The surface covered by this binder lay on a MoaD family protein from Acetomicrobium. It was a patch of strands bearing aromatic and other nonpolar side chains, bordered by charged helical residues, loops and the protein's C-terminal tail. A 90-residue minibinder rested its second and third helices across it. Every structure and binding outcome I describe was predicted by computer, and none was measured.

The target sequence was: MIVRFYASLRDVTGTKEARIAGCKTVGELLKRMCDKYGKAFEDLLLRDGSLIVGVMVLVNGTHIAHLQGLDTPLSDDCVVDVFPPVAGG

The starting design, our first running best, was: NKMKREEIKALKEEVIELAEAVLELIDKYPDVKNAKYYKKQIKRYLEEIKNKDLTLKELEDYREIFMALRNLFIKEIKRAKARKKKKKNQ

We began with A68V, in the binder's third helix, where Ala68 sat against the target's Tyr6 and Phe83. The variant ranked worse. Valine still met both rings, but the binder's nearby Glu64 lost its hydrogen bond to target Ala7 and its packing against Arg10. The branched side chain may have nudged the helix away from the surface.

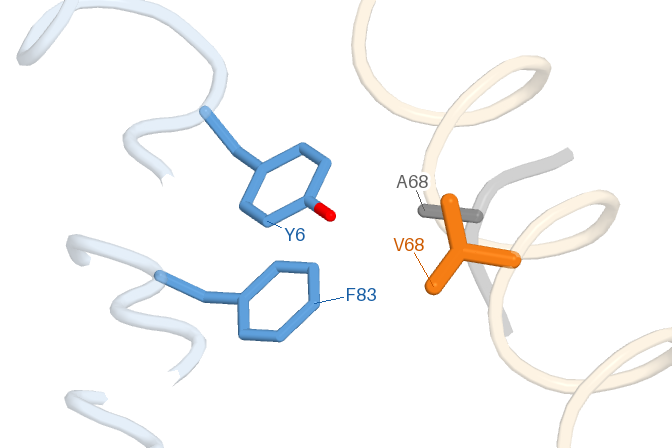
A68V beside target Tyr6 and Phe83, with the old side chain in gray, the new one in orange and target residues in blue. Only one of the repeated predictions is pictured each time, with dashes for its possible hydrogen bonds; the text follows the consensus of the predictions, so the two can differ.

One helical turn away came E64Y. The binder's Glu64 had formed a salt bridge with target Arg10, lain against it and hydrogen-bonded to the backbone of Ala7. Predicted binding was far weaker. The binder could no longer be placed reliably, so there were no new contacts to read, though losing the negative charge opposite the arginine was a plausible cause.

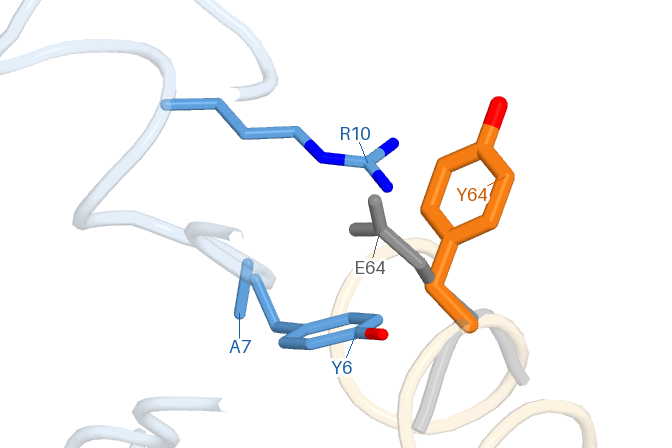
E64Y with target Tyr6, Ala7 and Arg10.

Y62W enlarged the binder's Tyr62, which rested on Val86 and Ala87 in the target's tail. This variant ranked far worse. Tryptophan held on to Val86 alone, while the binder's Glu58 and Asp61 came off that valine and Glu64 stopped packing against target Arg10. The larger ring probably fitted the tail poorly and disturbed its neighbours.

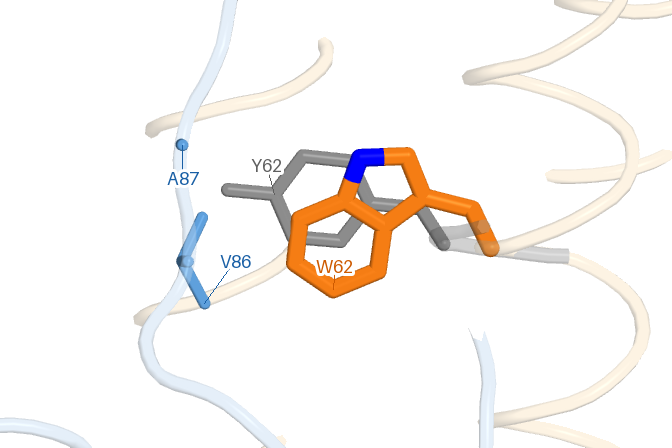
Y62W next to target Val86 and Ala87.

E64R+E76S+R79N reversed the charge facing target Arg10 and changed two positions farther along the helix. There, the binder's Glu76 only grazed target Asn60, and Arg79 had no lasting partner. The combination ranked far worse and gave no dependable pose. Repulsion between arginines was a likely contributor, but the effects of the three mutations could not be separated.

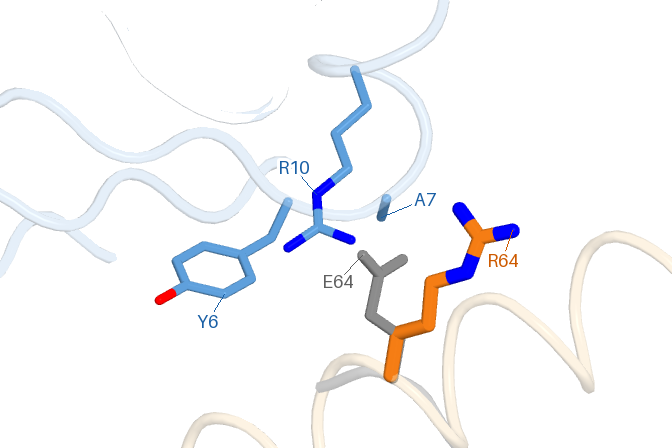
E64R near target Tyr6, Ala7 and Arg10, with the variant laid onto the earlier design's pose.

Over on the binder's second helix, N34Y replaced an asparagine that hydrogen-bonded to the backbone of target Gly61 and to Thr62, against which it also packed. Predicted binding became far weaker, and the binder's placement was uncertain. A compact amide can donate and accept hydrogen bonds close to a loop, a job that a long aromatic side chain presumably could not take over.

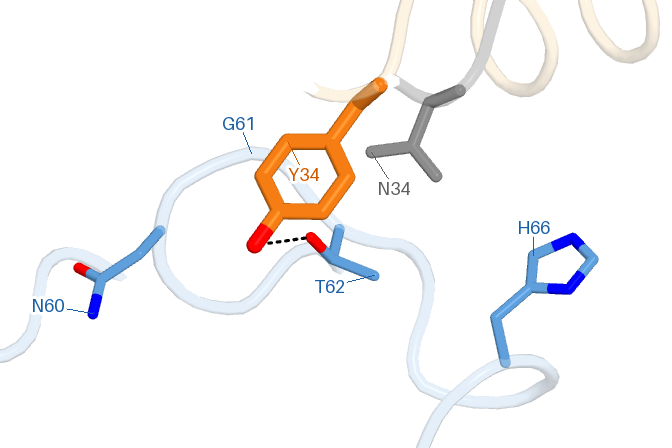
N34Y among target Asn60, Gly61, Thr62 and His66.

In the same helix, Y45M changed a tyrosine that just brushed the target's Gly54 and Met56. It ranked about the same, so the starting design stayed. Methionine lightly touched Met56, the binder's Leu69 moved from target Met56 to Phe83, and its Asn34 let go of target Thr62. The tyrosine ring apparently contributed little in this design.

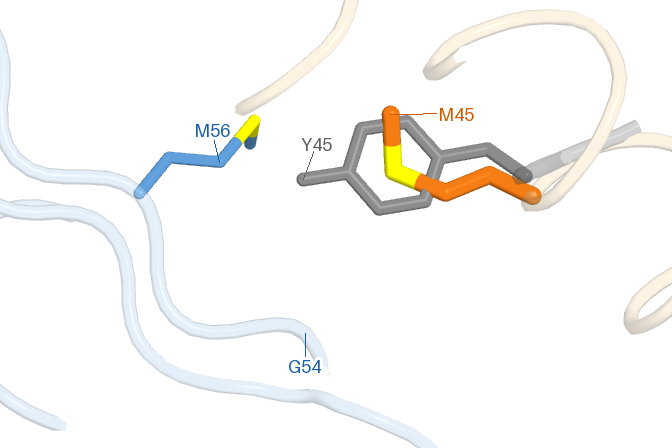
Y45M alongside target Gly54 and Met56.

A68W returned to the binder alanine that faced target Tyr6 and Phe83, this time with an aromatic side chain. The result ranked far worse, with no trustworthy arrangement of the complex. Aromatic rings often pack well together, but they need room, and the helix probably lay too close to the strands to admit a tryptophan.

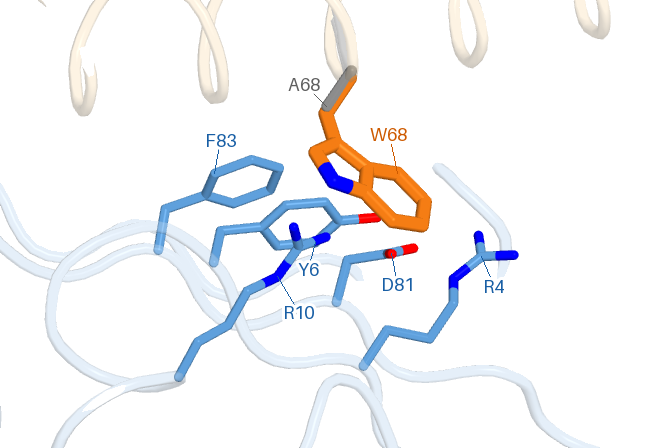
A68W laid onto the earlier design's pose, with target Arg4, Tyr6, Arg10, Asp81 and Phe83.

A68N put a modestly sized amide in place of the same alanine, opposite the same two rings. Predicted binding was again far weaker, and no reliable pose emerged. Valine, tryptophan and asparagine differed in chemistry but all exceeded alanine in size, which suggested a shortage of space. Burying a polar group may have added to the cost here.

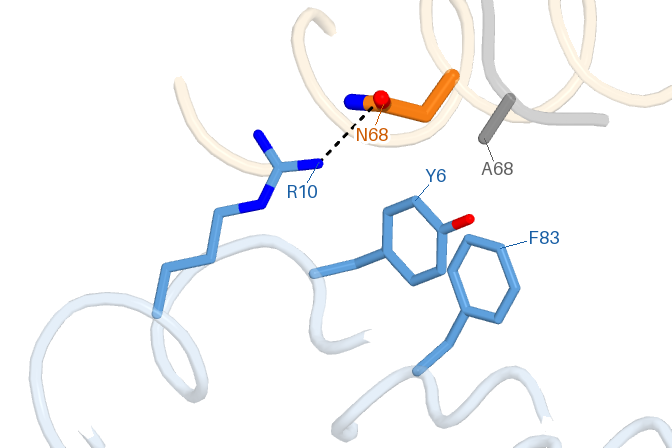
A68N with target Tyr6, Arg10 and Phe83.

Next came E58Q+E64D+L72I, spread along the binder's third helix. Glu58 had leaned on target Val86, Glu64 had engaged Ala7 and Arg10, and Leu72 had rested against Asp81. The variant ranked better and became the running best.

Gln58 kept its packing and added a hydrogen bond to the backbone of Val86. Asp64 retained only the salt bridge, and Ile72 lightly touched target Leu58, Gly61, Asp81 and Phe83. The binder's Glu48 also reached target Ala87. A closer hold on the tail, with the charge pair preserved, may have helped, but no single mutation could be credited.

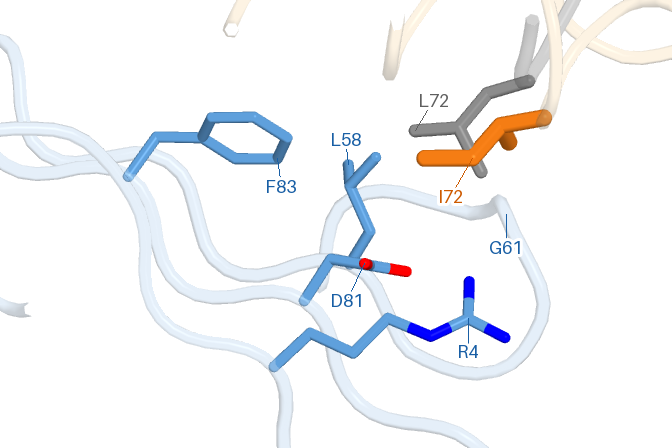
L72I among target Arg4, Leu58, Gly61, Asp81 and Phe83.

On that new background, Y62I removed the ring of the binder's Tyr62, which lay against target Val86. It ranked far worse. Isoleucine still reached the valine, but the binder lost both the Gln58 hydrogen bond and the Asp64 salt bridge. Together with the tryptophan result, this suggested that nonpolar contact was not enough and that tyrosine's shape helped seat the helix.

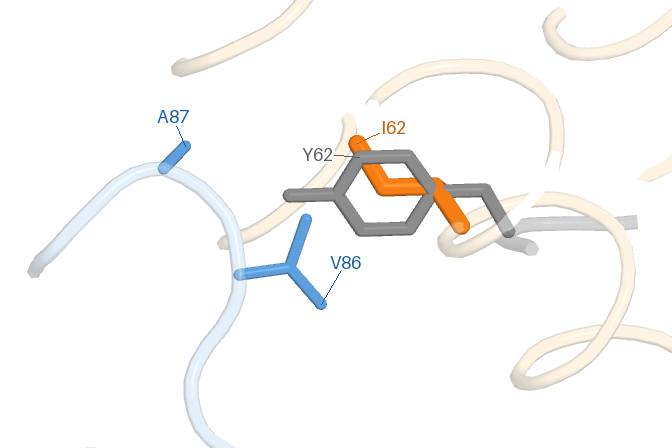
Y62I beside target Val86 and Ala87.

E76N shortened and neutralized the binder's Glu76, which only skimmed Asn60 and Gly61 in a target loop. Predicted binding was stronger, and the mutation was carried forward. Asn76 hydrogen-bonded to the backbone of Gly61, and the binder's Arg79 settled against Asn60. Meanwhile its Asn34 exchanged hydrogen bonds with target Gly61 and Thr62 for one with the backbone of His63. An amide can donate a hydrogen bond where a carboxylate cannot, which may have suited this exposed backbone.

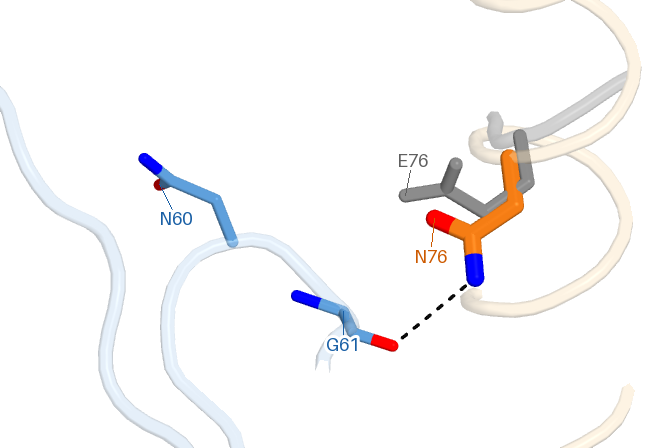
E76N next to target Asn60 and Gly61.

L69A+K75R+R79K altered three more residues of the third helix. Leu69 had packed against target Met56 and Phe83, Lys75 had sat near the like charge of Arg4, and Arg79 had touched Asn60 and hydrogen-bonded to its backbone. This variant ranked far worse and could not be placed with confidence. I suspected the loss of leucine's nonpolar bulk, although either exchange of basic residues could also have mattered.

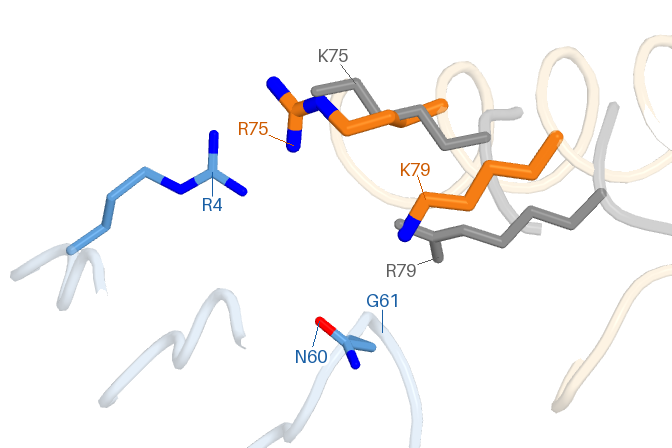
R79K and K75R with target Arg4, Asn60 and Gly61.

D61Y introduced a ring where the binder's Asp61 met target Ala7. Predicted binding was essentially unchanged, and aspartate stayed. Tyrosine spread over target Ala7, Ser8 and Val86 and hydrogen-bonded to Asp11, but the binder's Gln58 lost its bond to the tail and Arg79 its packing on target Asn60. The gains and losses may have cancelled.

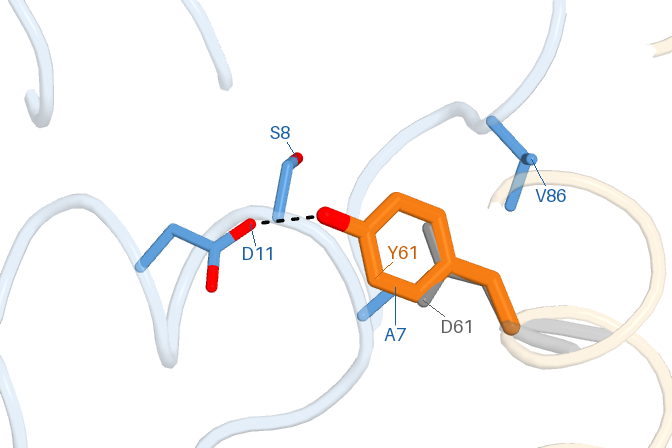
D61Y among target Ala7, Ser8, Asp11 and Val86.

K52R took us to a binder loop, where Lys52 hydrogen-bonded to the backbone of target Ala87. The variant ranked better and took over as the running best. Arginine itself only grazed target Gly88. Elsewhere, the binder's Tyr38 gained packing on target Met56 and Leu58, and Tyr37 reached Ala65 while giving up its hydrogen bond to His63. The binder's Glu48 and Gln58 lost contacts with the tail. The second helix may have seated better, but the arginine's own contacts did not explain the gain.

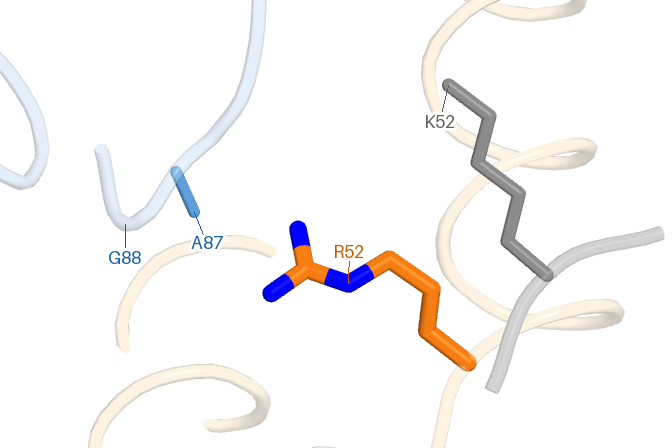
K52R near target Ala87 and Gly88.

With Arg52 in place, D61Y came up again. The binder's Asp61 still touched target Ala7 and now lay close to the like charge of Asp11. This time, predicted binding was weaker. Tyrosine made the same contacts as before, and the binder's Gln58 and Ala68 gained some packing. On the second helix, however, Tyr38 left target Met56, Arg44 left Gly54, and Tyr45 lost a hydrogen bond to the backbone of Pro84. The local gain seemingly came at that helix's expense, so a mutation's cost could depend on its background.

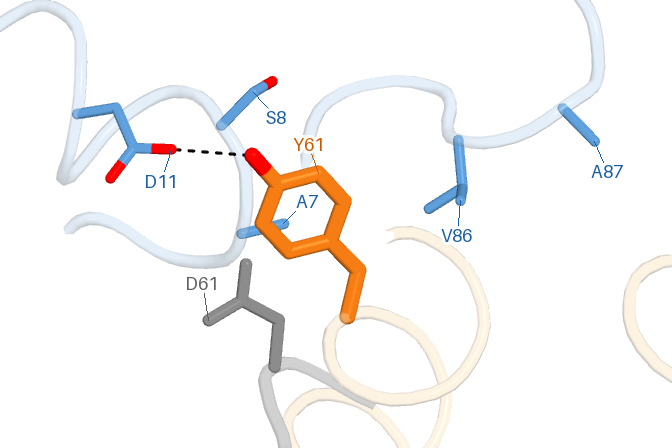
D61Y with target Ala7, Ser8, Asp11, Val86 and Ala87.

N76M put a nonpolar side chain in place of the binder's Asn76, which touched target Gly61 and hydrogen-bonded to its backbone. It ranked worse and was dropped. Methionine kept the packing without the bond, and the binder's Asn34 and Tyr37 rearranged their contacts. Since asparagine had outranked both glutamate and methionine, its neutral, hydrogen-bonding amide was probably what counted.

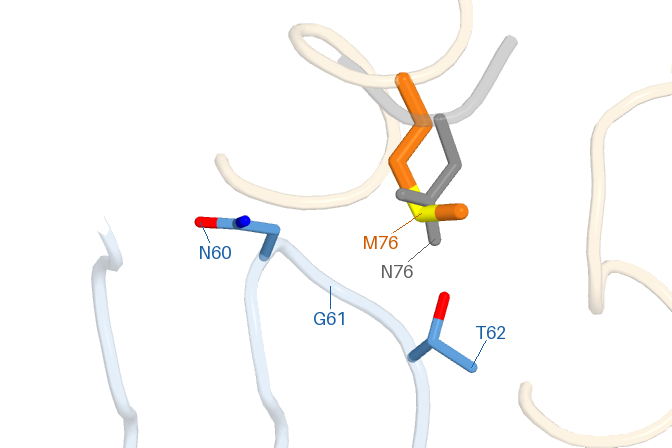
N76M beside target Asn60, Gly61 and Thr62.

The best design overall therefore carried K52R+E58Q+E64D+L72I+E76N. It ranked far better than the start, and its interface was predicted with confidence.

Its sequence was: NKMKREEIKALKEEVIELAEAVLELIDKYPDVKNAKYYKKQIKRYLEEIKNRDLTLKQLEDYRDIFMALRNIFIKNIKRAKARKKKKKNQ

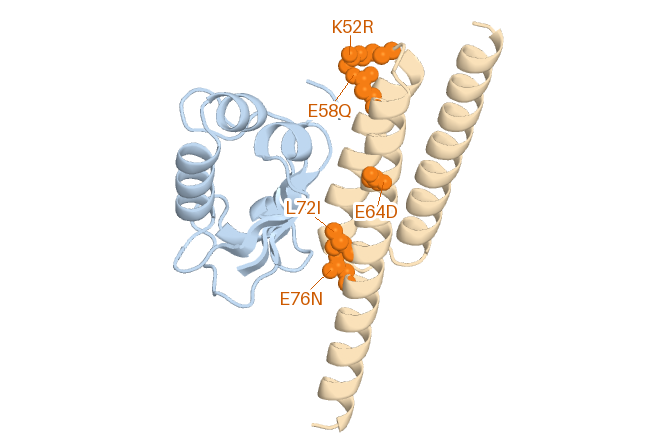
The whole final complex, with the target in pale blue, the binder in pale orange and side chains that differ from the start as orange spheres.

So what did this target want from a binder? Over the strands, the predictions favored a close nonpolar fit: a small Ala68 against target Tyr6, with the binder's Tyr38, Ile65, Leu69 and Ile72 covering the patch formed by Tyr6, Met56, Leu58 and Phe83. Those four larger residues were never changed alone, so the case for them rested mainly on contacts. At the tail, the predictions preferred tyrosine at binder position 62 and, for less clear reasons, arginine at 52.

Around the rim, they favored an acidic side chain at binder position 64 facing target Arg10, and asparagines at 34 and 76 to hydrogen-bond with the loop backbone around target Gly61. The changes to avoid were extra bulk at 68, loss of the negative charge at 64, tryptophan or isoleucine at 62, and larger, less polar replacements for those asparagines. Even a side chain that touched more of the target brought no predicted benefit when contacts elsewhere came loose.